# Mutating a minibinder against an archaeal HTH asnC-type protein

The target was the HTH asnC-type domain-containing protein from Candidatus Bathyarchaeota archaeon.

Target sequence: MGVQGITKVLDEIDVKIIKHLLKDARKKFSDIAQECGVSTTTIRNRFKKMEKDGIIIGSTALVAPKELGYETVVSIYLNMKPEGVQKLIEQLKGLELFSIHYDLAKRMNVHIELYLKENKELQRITQKIRQNEAVMEMEITLWLNDFTFPENIPVDYLKKM

Starting binder sequence: MLIIKLKITWPRKTDDLPPDVEVFIFLDDPEIARKLEDRLREIKEEGIEVARDIMDGNEDADEKFKELEKMVKEVPEVVKRLREERKRRKR

Predicted structure:
Amino acid sequence: MGVQGITKVLDEIDVKIIKHLLKDARKKFSDIAQECGVSTTTIRNRFKKMEKDGIIIGSTALVAPKELGYETVVSIYLNMKPEGVQKLIEQLKGLELFSIHYDLAKRMNVHIELYLKENKELQRITQKIRQNEAVMEMEITLWLNDFTFPENIPVDYLKKM
Amino acid sequence: MLIIKLKITWPRKTDDLPPDVEVFIFLDDPEIARKLEDRLREIKEEGIEVARDIMDGNEDADEKFKELEKMVKEVPEVVKRLREERKRRKR
């Protein structure tokens, strides 16, 4: 028995479940079921199947890092050899990682997003990463203004601000 | 759309060369960008200094960074005001 690499097929109900949960992961299955014209059990079973199939991989809270004292958002872009990625992960242990992404089709093939409280951390982190022999290029972006992502940013999260 | 950010780049691994530092500013409204030219230039000049202080490990870099953030946070309000003034003129 082998699992083929064929993309899973999503129907209209599956898409509606995903869209609702992208806006509010706490949305009740009963409310989704009412909109879709099906039973709550149907929605629950579709959700569980999408979890099992790896289509829905989790949910999490969106937190305002500034309210926790993290004033600086830092993006780090690396051009690095793949054999160094495990060492990179170890070098970043204990940091406030927000995300790390790999895109093997691009020259800048690793993207790290961090939250920092102090500029000393940036100097230390950059020095540490540059000691990794697999890192060939590094670009750091410090974001100075807020920018709005597309309209799929949850509105209720922004109301406290 | 307004984007203001500091970019610090090591394009090749070198032991002792300092990084390239750039302040990237994008405003998708050329008329308003021209009206804000002096303010944006000031932000660019201060941003370059702050980025270098950060990478040099200067003790007061955090305070200077906060002052730079204050300068940057004023820009969206000025842009909004100038856009509203332009709307009234076109009526």

All structures and effects on binding described here were computed predictions, not laboratory measurements.

## Step 1: D56S

For binding to the target, D56S was predicted to be neutral. Asp56, in the binder's first helix, only grazed target Gln123, and serine did the same, so the negative charge seemed to matter little there. Elsewhere, binder Asp15 gained a salt bridge with target Arg130, while binder Lys13 lost its backbone hydrogen bond with target Met136. The starting design remained the template, the best design so far and the base for new mutations.

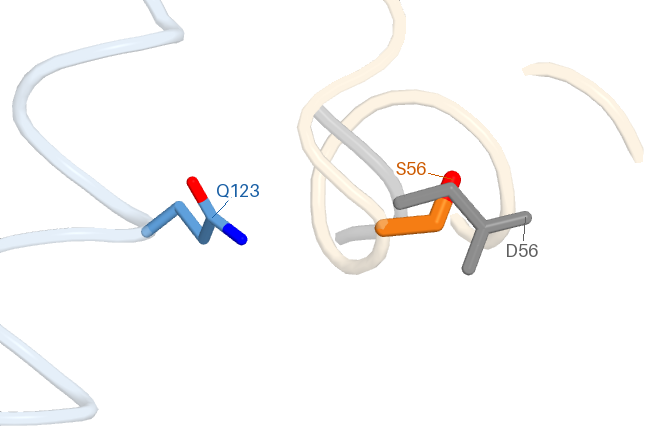
D56S beside target Gln123, with the old side chain in gray, the new one in orange and the target in blue. In every panel, a dashed line is a polar contact in that particular model; a bond that most other predictions lack is treated as absent in the text.

## Step 2: L2I, R12V, K66D and E69T

The predicted effect of L2I, R12V, K66D and E69T was neutral for binding. Binder position 2, in the first strand, hydrogen-bonded to target Asn145 through its backbone, which isoleucine could do as well as leucine. In the loop after that strand, Arg12 had only brushed target Met136, and valine lay just as lightly against Met136 and Glu137.

In the binder's second helix, K66D removed a faint contact with target Glu71. E69T took a negative charge away from that same glutamate and left threonine at the edge of target Leu144. Any relief of repulsion brought no net benefit, and the template was kept.

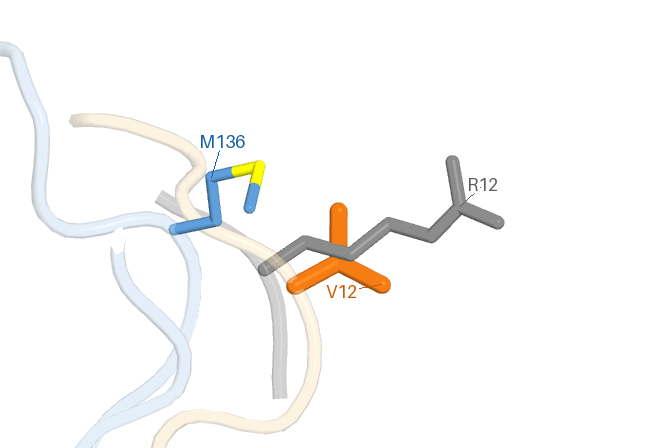
R12V next to target Met136.

## Step 3: K5S and L6V

K5S with L6V was flagged as possibly making no difference to predicted affinity. Both shortened side chains on the binder's first strand. Lys5 had rested on target Thr141 and Trp143, whereas serine reached only Trp143. Val6 preserved leucine's backbone pairing with target Leu142 and its packing against Leu142 and Leu144. Binder Asp62 lost a hydrogen bond to the backbone of target Asn119. The intact strand pairing may explain why smaller residues were tolerated, but neither was carried forward.

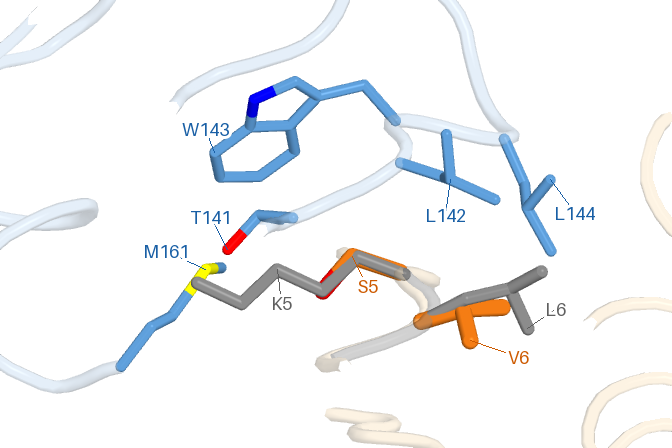
L6V and K5S with target Thr141, Leu142, Trp143, Leu144 and Met161.

## Step 4: I3H, K7N, D56H and G57S

The computed verdict on I3H, K7N, D56H and G57S: probably a worse binder. On the binder's first strand, Lys7 had lain along target Glu139 and formed a salt bridge with it. Asparagine replaced this with hydrogen bonds to target Glu139 and Thr141.

The other binder positions were peripheral. I3H gave up a faint contact with target Trp143, D56H gave up one with target Gln123, and G57S stayed at the fringe of Gln123. Losing the long, positive lysine was a plausible cause, although it was not tested alone. The template did not change.

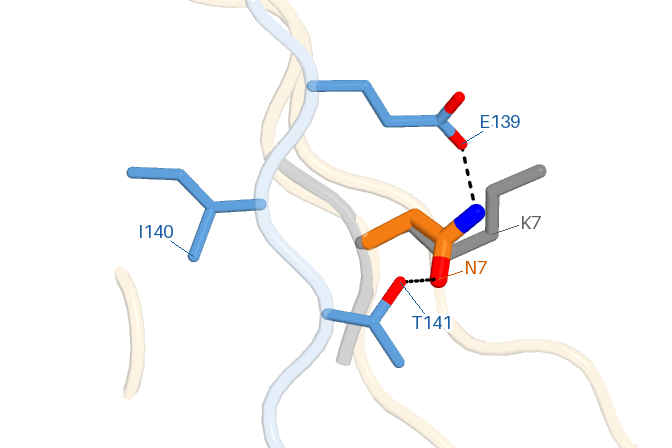
K7N opposite target Glu139, Ile140 and Thr141.

## Step 5: K13W

K13W yielded a binder expected to grip the target about as firmly as the template did. Lys13, in the binder's loop, had hydrogen-bonded to the backbones of target Arg130, Asn132 and Met136. Tryptophan found no lasting contact. The salt bridge between binder Asp15 and target Arg130 appeared again and may have offset the loss. The mutation was set aside.

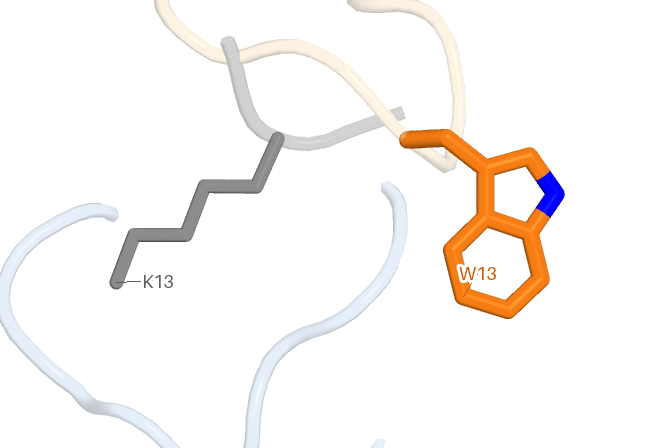
K13W with the old binder laid onto the new pose and no target residue near enough to draw.

## Step 6: W10F and E69I

In the prediction, W10F and E69I seemed unfavorable to binding when placed in the template. Trp10, late in the binder's first strand, had packed against Thr126 and Arg130 on a target helix and Met138 and Ile140 on a target strand. The smaller phenylalanine no longer reached Thr126. Binder Ile69 removed the like charge near target Glu71 but only skimmed target Thr72, Asn119 and Leu142.

The binder also shifted on the target. Among other changes, its Leu6 came off target Leu144 and its Phe65 met target Leu122. The broad tryptophan ring may have helped to seat the binder, but the mutations could not be judged separately. Both were dropped.

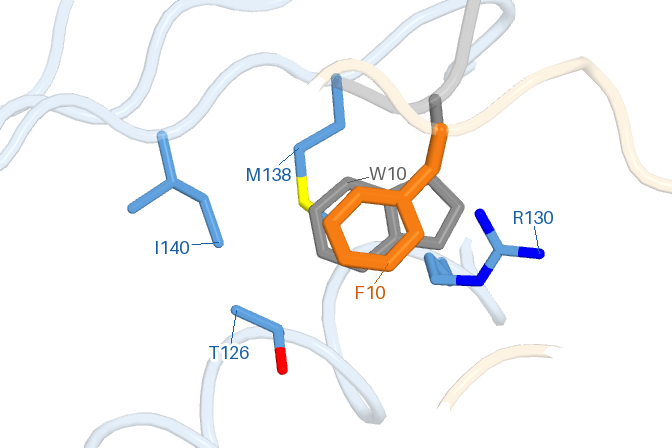
W10F among target Thr126, Arg130, Met138 and Ile140.

## Step 7: A61F

For binding to the target, A61F was predicted to be beneficial. Ala61, in the binder's second helix, had made no stable contact, whereas phenylalanine reached Asn119 and Gln123 on the target helix. Although these residues are polar, their flat amides and methylene groups offer surfaces for a ring, which probably filled space that alanine had left open.

Binder Ile8 also gained packing with target Ile140, and binder Arg12 with target Glu137, while a few contacts lapsed, including binder Leu6 with target Leu144. As the only mutation, A61F could be credited with the gain, and this design became the template.

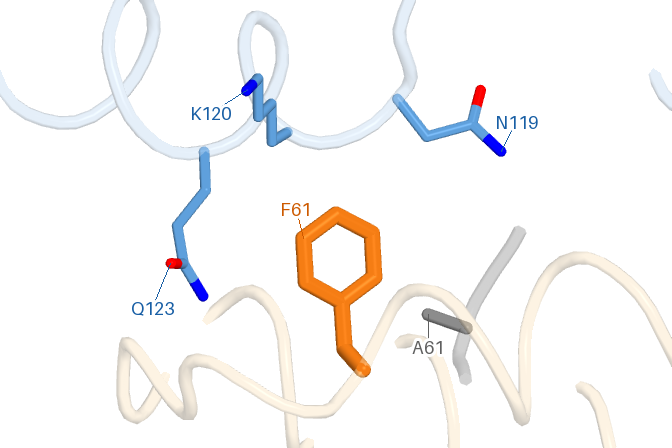
A61F beside target Asn119, Lys120 and Gln123.

## Step 8: L6I, W10I, F61L and F65H

The modelled effect of L6I, W10I, F61L and F65H was strongly unfavorable for binding. In the template, Leu6 had packed against target Leu142, and Trp10 against target Arg130, Met138 and Ile140. From the binder's second helix, Phe61 had covered target Asn119 and Gln123, and Phe65 had covered target Thr72, Asn119 and Leu144.

The mutant could not be placed reliably on the target, so its contacts were unknown. Exchanging large aromatic side chains for smaller or more polar ones probably removed too much packing at once, though no single mutation could be blamed. The template was retained.

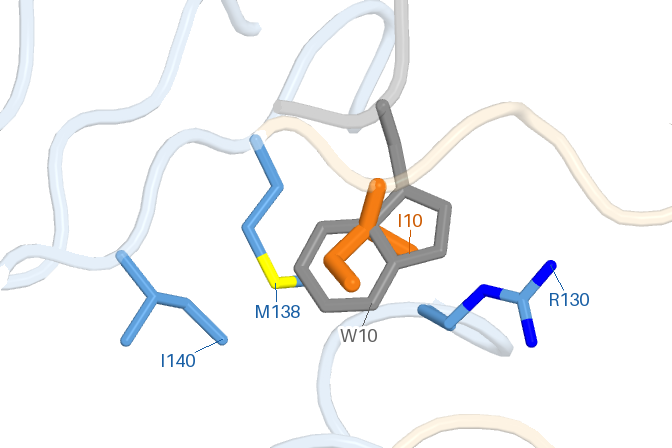
W10I with target Arg130, Met138 and Ile140.

## Step 9: K5Y and E69Q

K5Y with E69Q was flagged as a possible gain in predicted affinity. On the binder's strand, Tyr5 lay against target Thr141 and Trp143 as lysine had, but offered an aromatic face to the tryptophan. On the binder's second helix, Glu69 had hovered near target Glu71, Thr72 and Asn119. Glutamine, which is uncharged and can donate hydrogen bonds, bonded to Thr72.

Binder Leu6 regained target Leu144. Binder Lys7 lost its salt bridge with target Glu139, suggesting that the bridge itself was dispensable. Either mutation could have produced the improvement, and both entered the template.

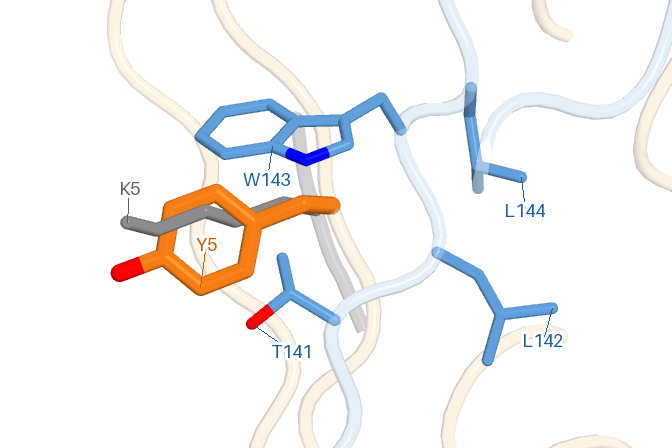
K5Y alongside target Thr141, Leu142, Trp143 and Leu144.

## Step 10: K73E and K90G

The computed verdict on K73E and K90G: probably a neutral change. Lys73, in the binder's second helix, had formed a salt bridge with target Glu71. Glutamate paired with target Lys66 instead, while sitting near the like charge of Glu71. This patch of the target apparently offered a partner for either sign. Binder position 90, in a loop, had no persistent contact before or after. Neither mutation was kept.

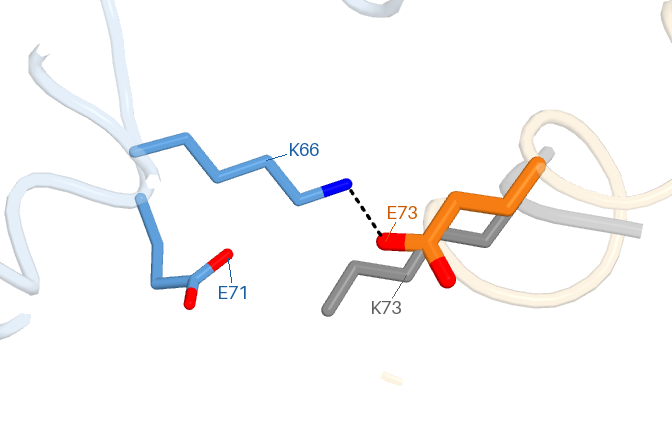
K73E near target Lys66 and Glu71.

## Step 11: D62E

D62E yielded a binder predicted to hold the target about as firmly as the template did. Asp62, in the binder's second helix, had hydrogen-bonded to target Asn119. The longer glutamate leaned against target Lys120 instead. It looked like an even trade, and the template kept its aspartate.

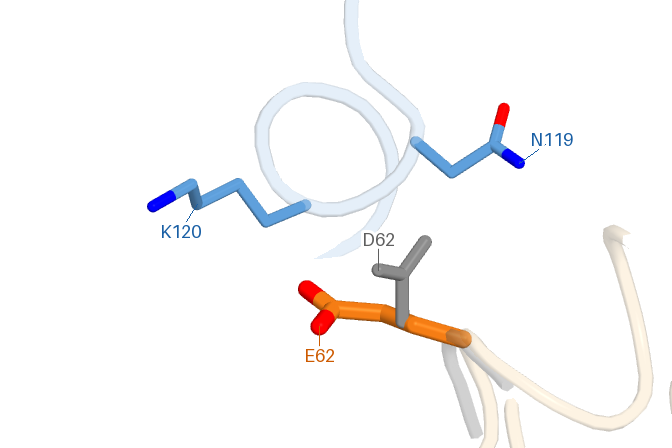
D62E next to target Asn119 and Lys120.

## Step 12: P11N, I43L, I54L and P76V

Placed in the template, P11N, I43L, I54L and P76V seemed favorable to modelled binding. At the end of the binder's first strand, Pro11 had only grazed target Met136 and Glu137, while asparagine hydrogen-bonded to Glu137. Removing proline may also have freed the backbone to follow the target strand.

In the binder's first helix, Leu54 kept isoleucine's contact with target Leu122 and added Gln123, while position 43 stayed out of the interface. In the second helix, Val76 just reached target Asn145, which proline had not. Binder Ile4 gained backbone pairing and packing with Asn145, and binder Trp10 exchanged target Ile140 for Glu137. The gain belonged to the group, and all four mutations were carried forward.

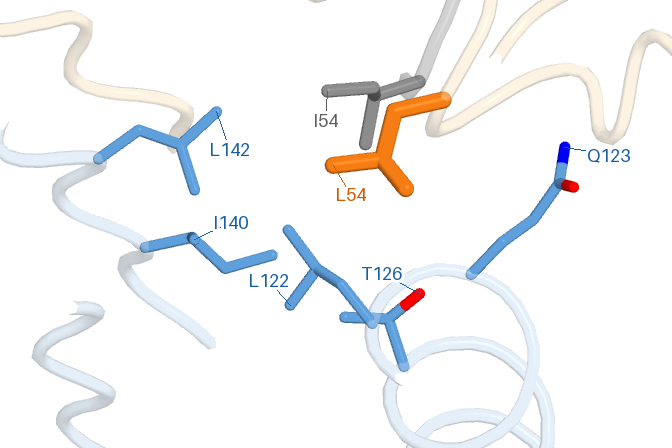
I54L among target Leu122, Gln123, Thr126, Ile140 and Leu142.

## Step 13: R12I

For binding to the target, R12I was predicted to be severely detrimental. In this template, the loop residue Arg12 hydrogen-bonded to the backbones of target Arg130, Asn132 and Val135, where the target helix ended, and lay against Met136. Isoleucine kept the backbone pairing with Met136 and packed against Arg130 and Val135, but its side chain could donate no hydrogen bonds. Binder Asn11 also lost its bond to target Glu137, and binder Ile4 its pairing with target Asn145.

A similar mutation, R12V, had been tolerated within step 2, when the arginine was hardly engaged. Its value therefore seemed to depend on the surrounding design positioning it against the target backbone. Arg12 stayed.

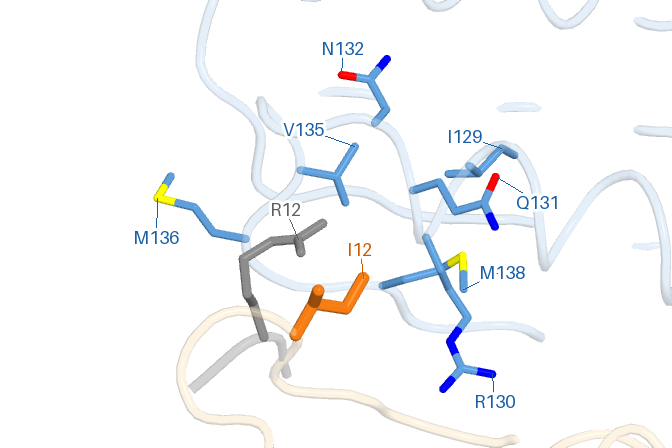
R12I with target Ile129, Arg130, Gln131, Asn132, Val135, Met136 and Met138.

## Step 14: M55L and N58S

The expected effect of M55L and N58S was neutral for binding. In the binder's first helix, Leu55 reproduced methionine's packing and backbone hydrogen bond with target Arg130. In the following loop, Ser58 bonded to target Gln123 through its backbone, as asparagine had. That reliance on main-chain atoms probably explained the tolerance. Binder Ile8 and Leu54 gained packing on target Ile140, while binder Phe61 left target Asn119. The template stood.

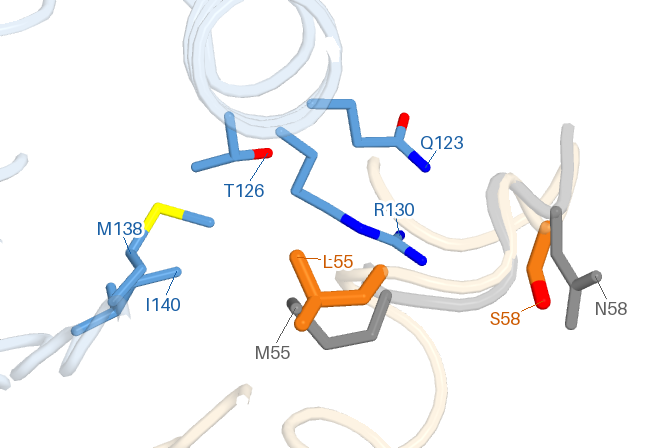
M55L and N58S with target Gln123, Thr126, Arg130, Met138 and Ile140.

## Step 15: L2Y, I4Q, L6W and N58S

The set L2Y, I4Q, L6W and N58S was flagged as a possible loss of predicted affinity. Binder Tyr2 and Ser58 preserved the backbone hydrogen bonds to target Asn145 and Gln123, respectively. Binder Gln4 stayed on target Leu144 but lost isoleucine's pairing and packing with Asn145. Binder Trp6 held target Leu142 but, unlike leucine, missed Leu144.

A polar side chain and a very bulky one probably fitted these target leucines poorly, although neither was tested alone. The mutations were not adopted.

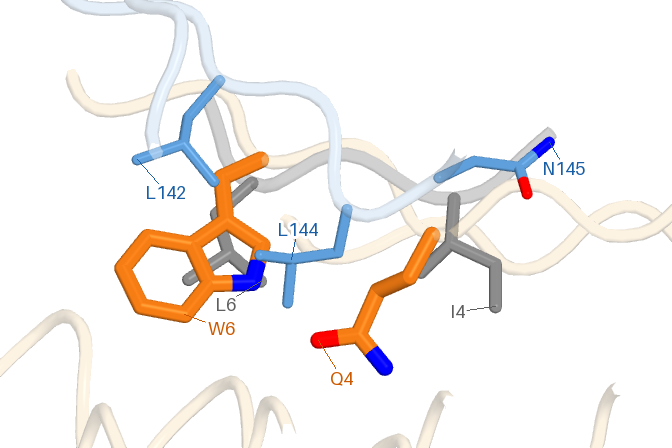
L6W and I4Q facing target Leu142, Leu144 and Asn145.

## The final design

The best design was the template from step 12, carrying K5Y, P11N, I43L, I54L, A61F, E69Q and P76V. It was predicted to bind far better than the starting design, and its interface was modelled with confidence.

Final binder sequence: MLIIYLKITWNRKTDDLPPDVEVFIFLDDPEIARKLEDRLRELKEEGIEVARDLMDGNEDFDEKFKELQKMVKEVVEVVKRLREERKRRKR

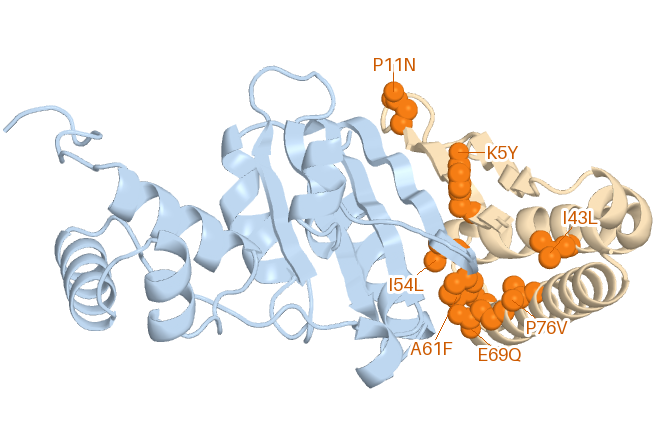
The final complex, with the target in pale blue, the binder in pale orange and side chains that differ from the start as orange spheres.

## What this target wanted from a binder

The predictions favored a binder strand and adjoining loop paired backbone to backbone with the target between Met136 and Asn145. They favored aliphatic side chains at binder positions 4 and 6, over target Leu142 and Leu144, and tryptophan at 10, against target Arg130 and Met138. Lysine at 7 lay along target Glu139. Tyrosine at 5, on target Trp143, and asparagine at 11, bonded to target Glu137, each arrived within an improving group.

The clearest single-mutation evidence supported phenylalanine at binder position 61, covering target Asn119 and Gln123, and arginine at 12, bonding to the backbone at the end of the target helix. The binder's helices added hydrophobic packing through Leu54, Met55, Phe65, Leu68 and Val72, and an uncharged hydrogen-bonding partner for target Thr72 in Gln69. Binder positions 55, 56, 58, 62 and 73 tolerated some variation.

The predictions argued most directly against replacing an engaged binder Arg12 with a hydrophobic residue. They also disfavored combinations that shrank the aromatics at 10, 61 and 65, shortened Lys7, or put a polar residue at 4 together with a bulky one at 6.